# Side-chain swaps in a minibinder against FAD-dependent thymidylate synthase

The target is bacterial FAD-dependent thymidylate synthase.

Target sequence: MAINENMSNSVELLGHYGSDTVHAQSAWTSTSRDLTEDKLARVDKLLKMLASEGHHTPFEKSGLHFLVNVDQATHIHLLKHRVGVSINGESARYKELKEDKMMWPADWSGVWKDKLRMYTEEGNKLYHEALEYFSPILGRKRAKESARFFKTFNSQISMDIMFNWRSFYHFQKLRNSPDAQKEVRELAEEMLNQVKNIEGNPFEKTIKAFGL

Starting binder: GEKLPENLDNVTEEDLRKAFKKYLKIADKYKKEKAKYGDNPKLSEQDKKDYRLVFRILMAYIEQNPDIDEDGEFSPKMIDKFLLGIVDFYDEMI

Every structure and outcome here is a computer prediction, not a laboratory measurement.

## Round 1

Q: In the starting binder, our first template, Met59 touches target Ala27, Leu50 and His55, while Leu83 touches target Trp28 and Leu46. What do Met59Thr and Leu83Trp do?

A: They are predicted to be harmful. No reliable pose emerges. Threonine may be too short, or tryptophan too bulky, for this largely hydrophobic patch.

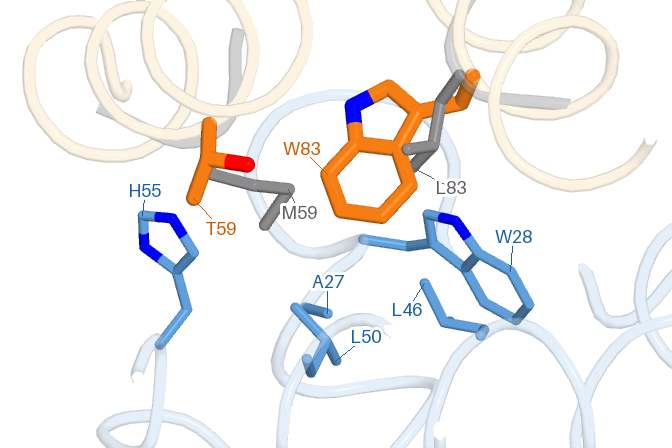
Leu83Trp and Met59Thr, with old side chains gray, new ones orange, and target Ala27, Trp28, Leu46, Leu50 and His55 blue. Throughout, dashed lines are the polar contacts of just the one model drawn; the text goes by what most predictions agree on, which may be fewer bonds.

## Round 2

Q: Binder Tyr51 has no stable contact, and Ile86 rests on target Met49. How do Tyr51Phe and Ile86Leu fare?

A: The pair is predicted to be helpful and enters the template. Phe51 meets target Met49, Leu86 only grazes it, and binder Tyr90 loses its hydrogen bond to target Ser52. Lacking a hydroxyl, phenylalanine may better suit the nonpolar methionine.

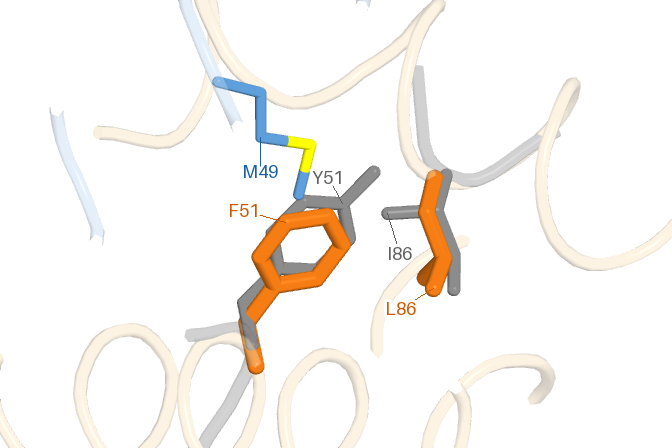
Ile86Leu and Tyr51Phe beside target Met49.

## Round 3

Q: Binder Leu86 grazes target Met49, and Val87 lies against target Arg42, Lys45 and Leu46. What about Leu86Pro with Val87Tyr?

A: This is predicted to be very harmful. The binder's placement becomes uncertain. Proline probably disrupts its third helix, and tyrosine may crowd the interface.

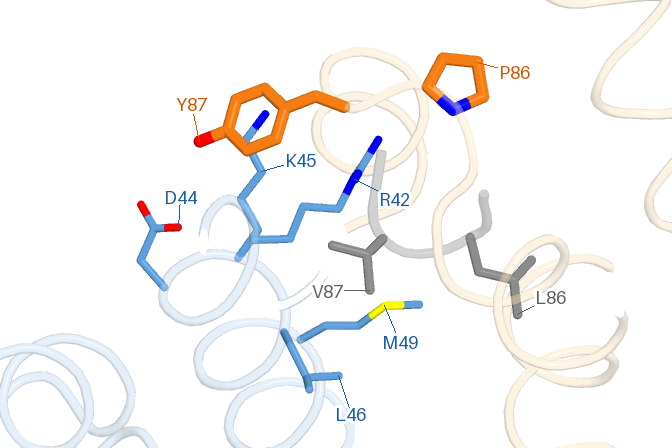
Val87Tyr and Leu86Pro overlaid on the earlier pose, near target Arg42, Lys45, Leu46 and Met49.

## Round 4

Q: Binder Asp80 touches target Trp28, hydrogen-bonds to Thr31 and forms a salt bridge with Lys39. Binder Asp88 bridges to target Arg42. What follows from Asp80Thr and Asp88Gly?

A: The swaps are predicted to be strongly harmful, leaving no trustworthy pose. Removing two acids that face positive charges is a likely cause, and glycine may also loosen the helix.

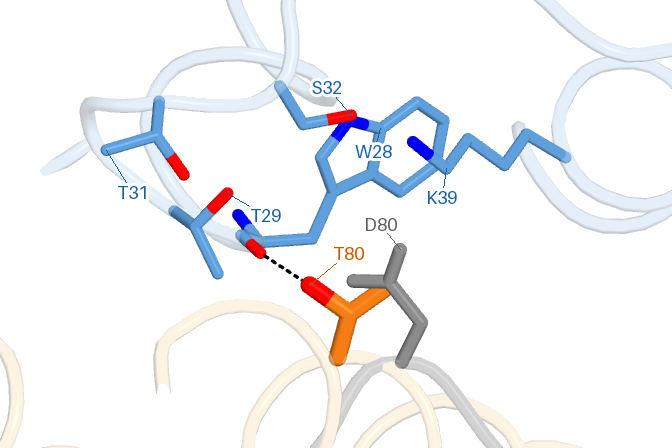
Asp80Thr near target Trp28, Thr31 and Lys39.

## Round 5

Q: Binder Phe55 covers target Met49, Leu50 and Glu53, while Asp88 pairs with target Arg42. How do Phe55Leu and Asp88Leu compare?

A: They are predicted to be harmless but bring no gain, so the template stays. Leu55 trades target Leu50 for His55, and Leu88 still touches target Arg42. Binder Asp91 shifts its salt bridge from target Lys48 to Lys45. The bridge to Arg42 appears dispensable here.

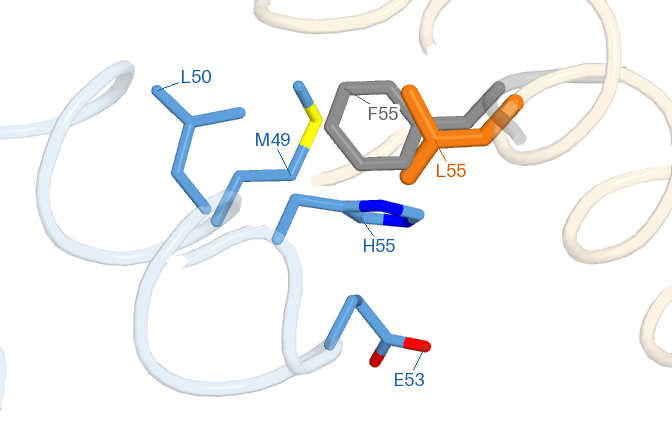
Phe55Leu among target Met49, Leu50, Glu53 and His55.

## Round 6

Q: In the binder's second helix, Arg52 forms a salt bridge with target Glu53, and Met59 touches target His55. What do Arg52Tyr and Met59His bring?

A: The result is predicted to be harmful. His59 hydrogen-bonds to target His55, but Tyr52 offers only packing, and several contacts with target Thr31 disappear. These losses may outweigh the new bonds.

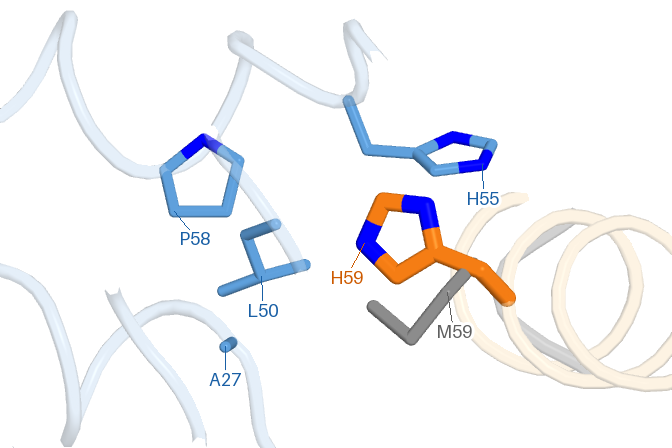
Met59His near target Ala27, Leu50 and His55.

## Round 7

Q: Binder Glu63 hydrogen-bonds to target His55, Asn65 has a backbone hydrogen bond with target Ser30, and Leu84 touches target Trp28, Lys39 and Arg42. What about Glu63Leu, Asn65Asp and Leu84Phe?

A: Together they are predicted to be harmful. No dependable pose is found. Leucine cannot replace glutamate's hydrogen bond and phenylalanine may fit poorly, but the effects cannot be separated.

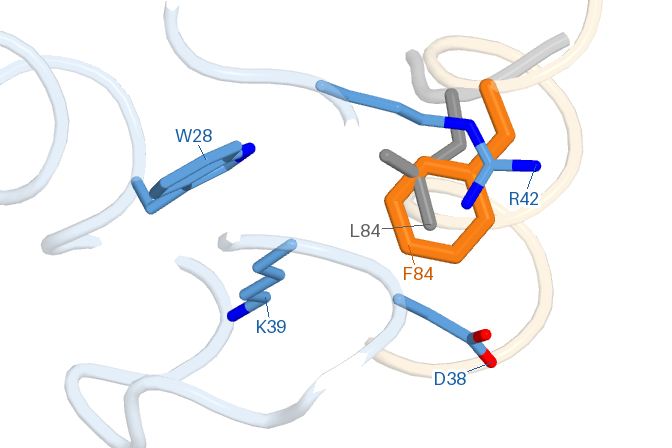
Leu84Phe near target Trp28, Lys39 and Arg42.

## Round 8

Q: Binder Ala35 has no lasting contact, while Leu84 meets target Trp28, Lys39 and Arg42. How do Ala35Glu and Leu84Ile fare?

A: Predicted to be helpful, the pair is carried forward. Ile84 keeps only target Arg42, binder Met59 reaches target Ala27, and binder Asp91 switches from target Lys48 to Lys45. A small repositioning may underlie the gain.

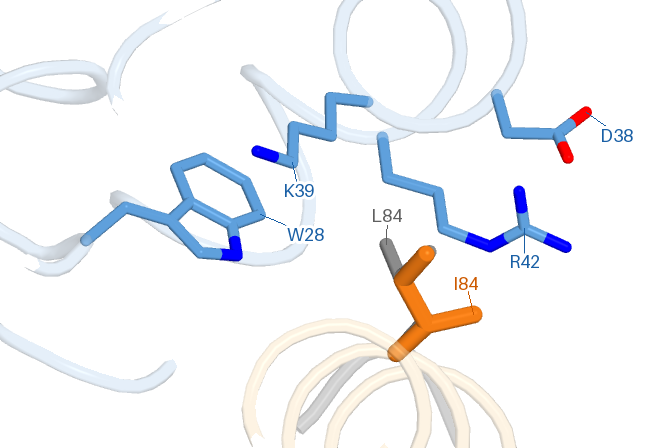
Leu84Ile near target Trp28, Lys39 and Arg42.

## Round 9

Q: Binder Val87 touches target Lys45 and Leu46, and Asp88 pairs with target Arg42. What do Val87Arg and Asp88Glu do?

A: They are predicted to be harmful. Arg87 hydrogen-bonds to the target backbone at Asp38 and Ala41 but leaves Leu46, and Glu88 forms no salt bridge. The new polar contacts may not repay the lost nonpolar fit.

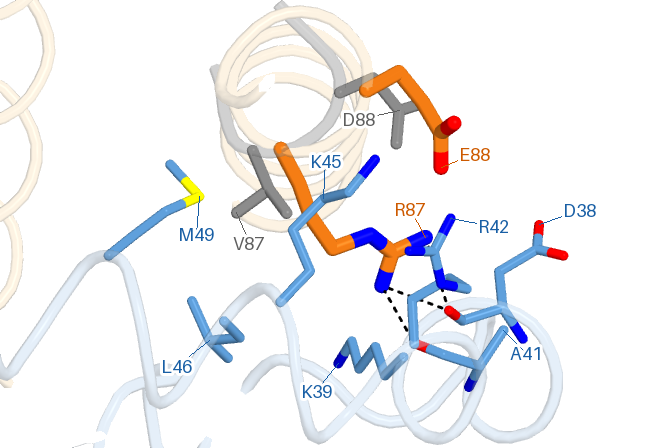
Val87Arg and Asp88Glu near target Asp38, Ala41, Arg42, Lys45 and Leu46.

## Round 10

Q: Binder Ile79 rests on target Thr29, while Arg56 and Gly72 lack stable contacts. What comes of Arg56Lys, Gly72Ser and Ile79Val?

A: The trio is predicted to be helpful and updates the template. Val79 keeps target Thr29, Lys56 brushes target Glu53, and Ser72 finds no partner. Such similar contacts leave the gain unexplained.

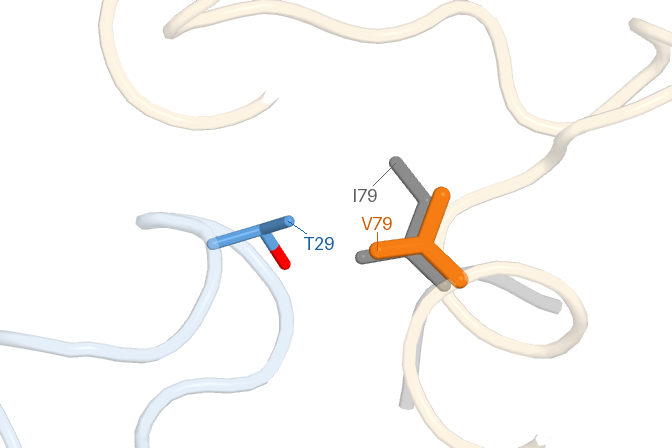
Ile79Val beside target Thr29.

## Round 11

Q: Binder Arg52 pairs with target Glu53, Ile62 touches target Thr29, and Val87 meets target Lys45 and Leu46. What about Arg52Lys, Ile62Val and Val87Glu?

A: This set is predicted to be very harmful. Glu87 gains a salt bridge to target Arg42, but Lys52 forms none. Binder Val62 and Val79 move from target Thr29 toward Thr31, and binder Phe51 leaves target Met49. The lost bridge or the shifted packing could be responsible.

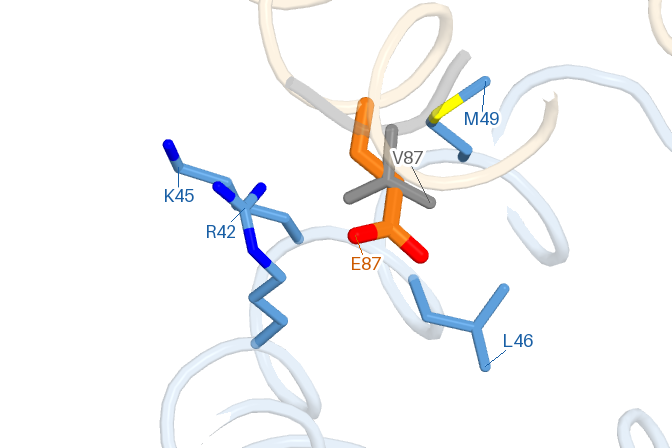
Val87Glu near target Arg42, Lys45, Leu46 and Met49.

## Round 12

Q: Binder Val79 touches target Thr29, and Asp80 engages target Trp28, Ser32 and Lys39. How do Val79Leu and Asp80Glu fare?

A: Lengthening both is predicted to be harmful. Leu79 loses stable contact, while Glu80 keeps the salt bridge to target Lys39 but loses Trp28 and the Ser32 hydrogen bond. Length seems to matter beside this target loop.

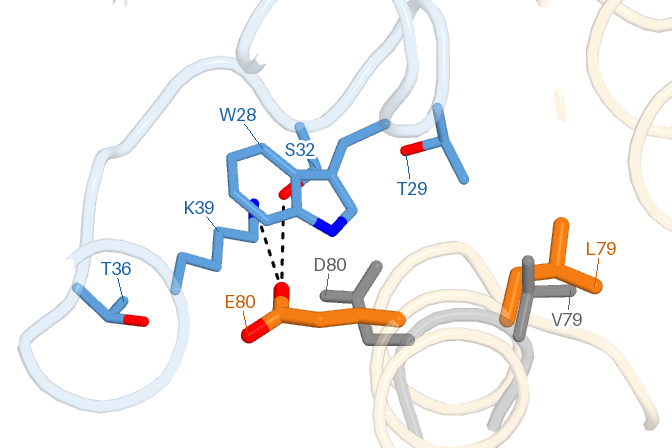
Asp80Glu and Val79Leu near target Trp28, Thr29, Ser32 and Lys39.

## Round 13

Q: Binder Glu13, Asp28 and Asp69 make no consistent target contact. What do Glu13Leu, Asp28Lys and Asp69Glu do?

A: The combination is predicted to be helpful and joins the template. None gains a stable contact, so the cause is unclear. A steadier first helix or reduced negative charge might contribute.

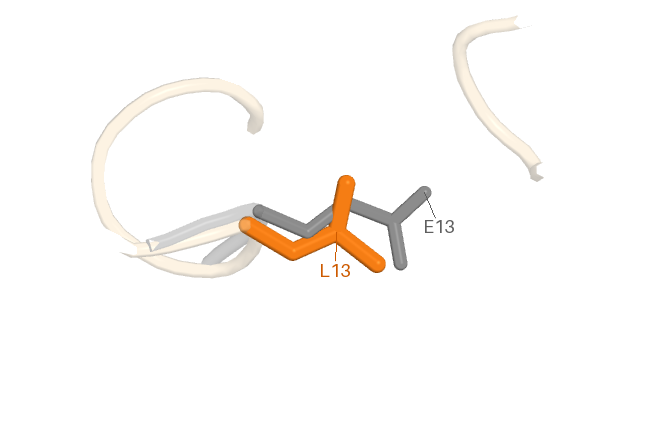
Glu13Leu, with no target residue close enough to draw.

## Round 14

Q: Binder Ile68 skims target Thr29 and Thr31, while Phe89 has no regular partner. What follows from Ile68Leu and Phe89Tyr?

A: The pair is predicted to be harmful. Leu68 grazes target Ser30, and Tyr89 remains unengaged. Binder Ile62 leaves target Thr29 and replaces binder Pro66 in backbone bonding to target Ser30, perhaps a poorer fit against this loop.

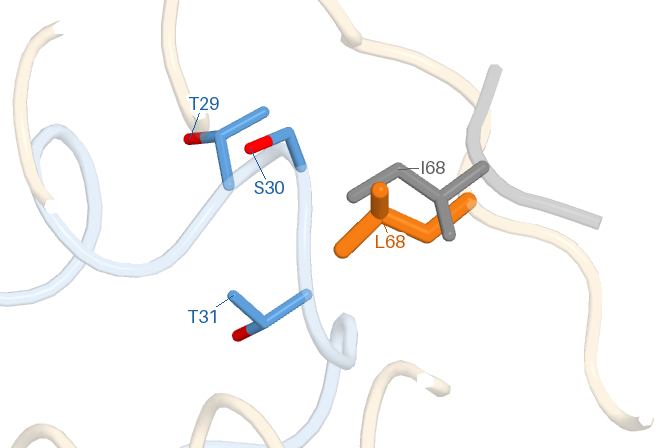
Ile68Leu beside target Thr29, Ser30 and Thr31.

## Round 15

Q: Binder Glu63 hydrogen-bonds to target His55 and Thr57, and Asp80 holds target Trp28, Ser32 and Lys39. What about Glu63Arg with Asp80His?

A: Replacing both acids is predicted to be severely harmful. Arg63 loses its partners. His80 hydrogen-bonds to target Asp38 and touches Lys39 without a salt bridge. Disrupting two polar anchors probably explains the drop.

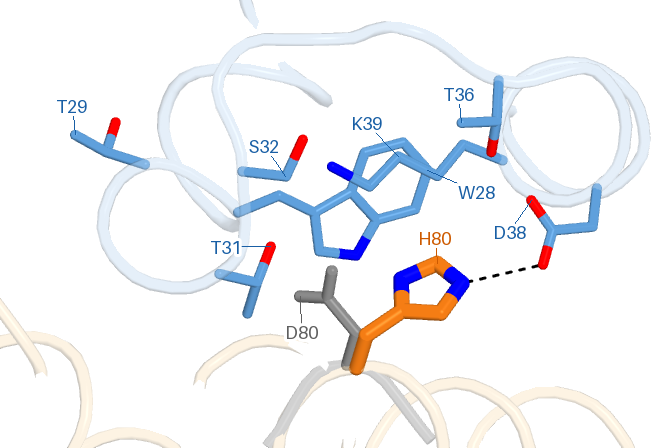
Asp80His near target Trp28, Ser32, Asp38 and Lys39.

## Round 16

Q: Binder Arg52 pairs with target Glu53, Leu83 touches target Trp28, and Val87 meets target Arg42, Lys45 and Leu46. How do Arg52Met, Leu83Lys and Val87Ala fare?

A: They are predicted to be very harmful, and the binder cannot be placed reliably. Losing a salt bridge, burying a charge and shrinking a packing residue could each contribute.

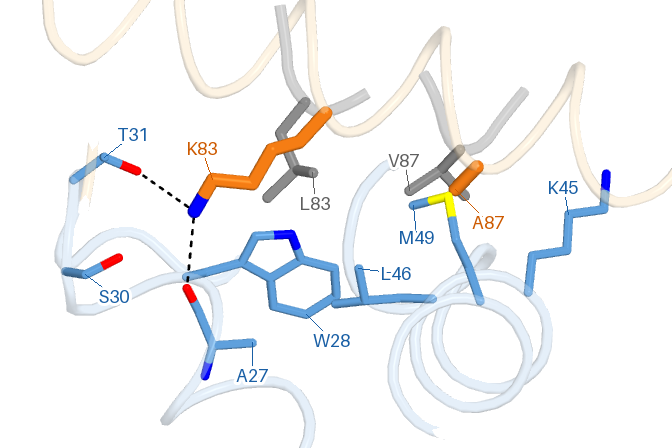
Leu83Lys and Val87Ala near target Trp28, Lys45 and Leu46.

## Round 17

Q: Binder Phe55 covers target Met49, Leu50 and Glu53, while Val87 meets target Arg42, Lys45 and Leu46. What do Phe55Met and Val87Arg do?

A: These swaps are predicted to be strongly harmful. No convincing pose results. Arginine may suit this site poorly, as in round 9, though losing the aromatic ring could also matter.

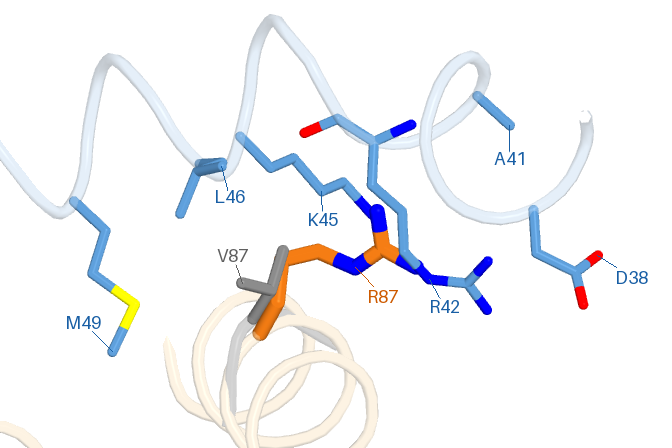
Val87Arg overlaid on the earlier pose, near target Arg42, Lys45 and Leu46.

## What this target wants

The best design is the round 13 template, which also carries the swaps from rounds 2, 8 and 10. It is predicted to be far better than the start, with a confidently modelled interface.

Final binder: GEKLPENLDNVTLEDLRKAFKKYLKIAKKYKKEKEKYGDNPKLSEQDKKDFRLVFKILMAYIEQNPDIEEDSEFSPKMVDKFLIGLVDFYDEMI

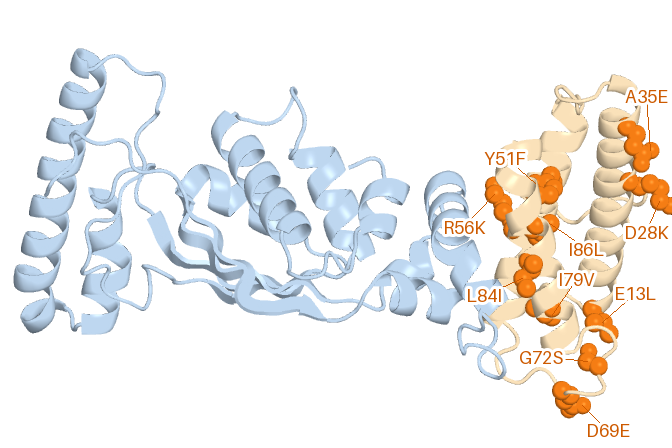
The final complex, with the target pale blue, the binder pale orange and side chains that differ from the start as orange spheres.

The predictions favor a nonpolar core: binder Phe51, Phe55 and Tyr90 around target Met49, binder Met59 against target Ala27 and His55, and binder Leu83 and Ile84 on target Trp28. They also favor branched, nonpolar side chains at binder 62 and 79, facing target Thr29, and a compact valine at binder 87, facing target Leu46.

Around this core, they favor binder Arg52 opposite target Glu53, binder Glu63 bonding to target His55 and Thr57, and the short binder Asp80 reaching both target Ser32 and Lys39. Leucines at binder 55 and 88 are tolerated together.

Designs fare worse in prediction with proline or glycine in the third helix, bulky or charged residues at binder 83 or 87, or replacements for binder Arg52, Glu63 or Asp80. Because every round combines swaps, each single-position preference remains an inference.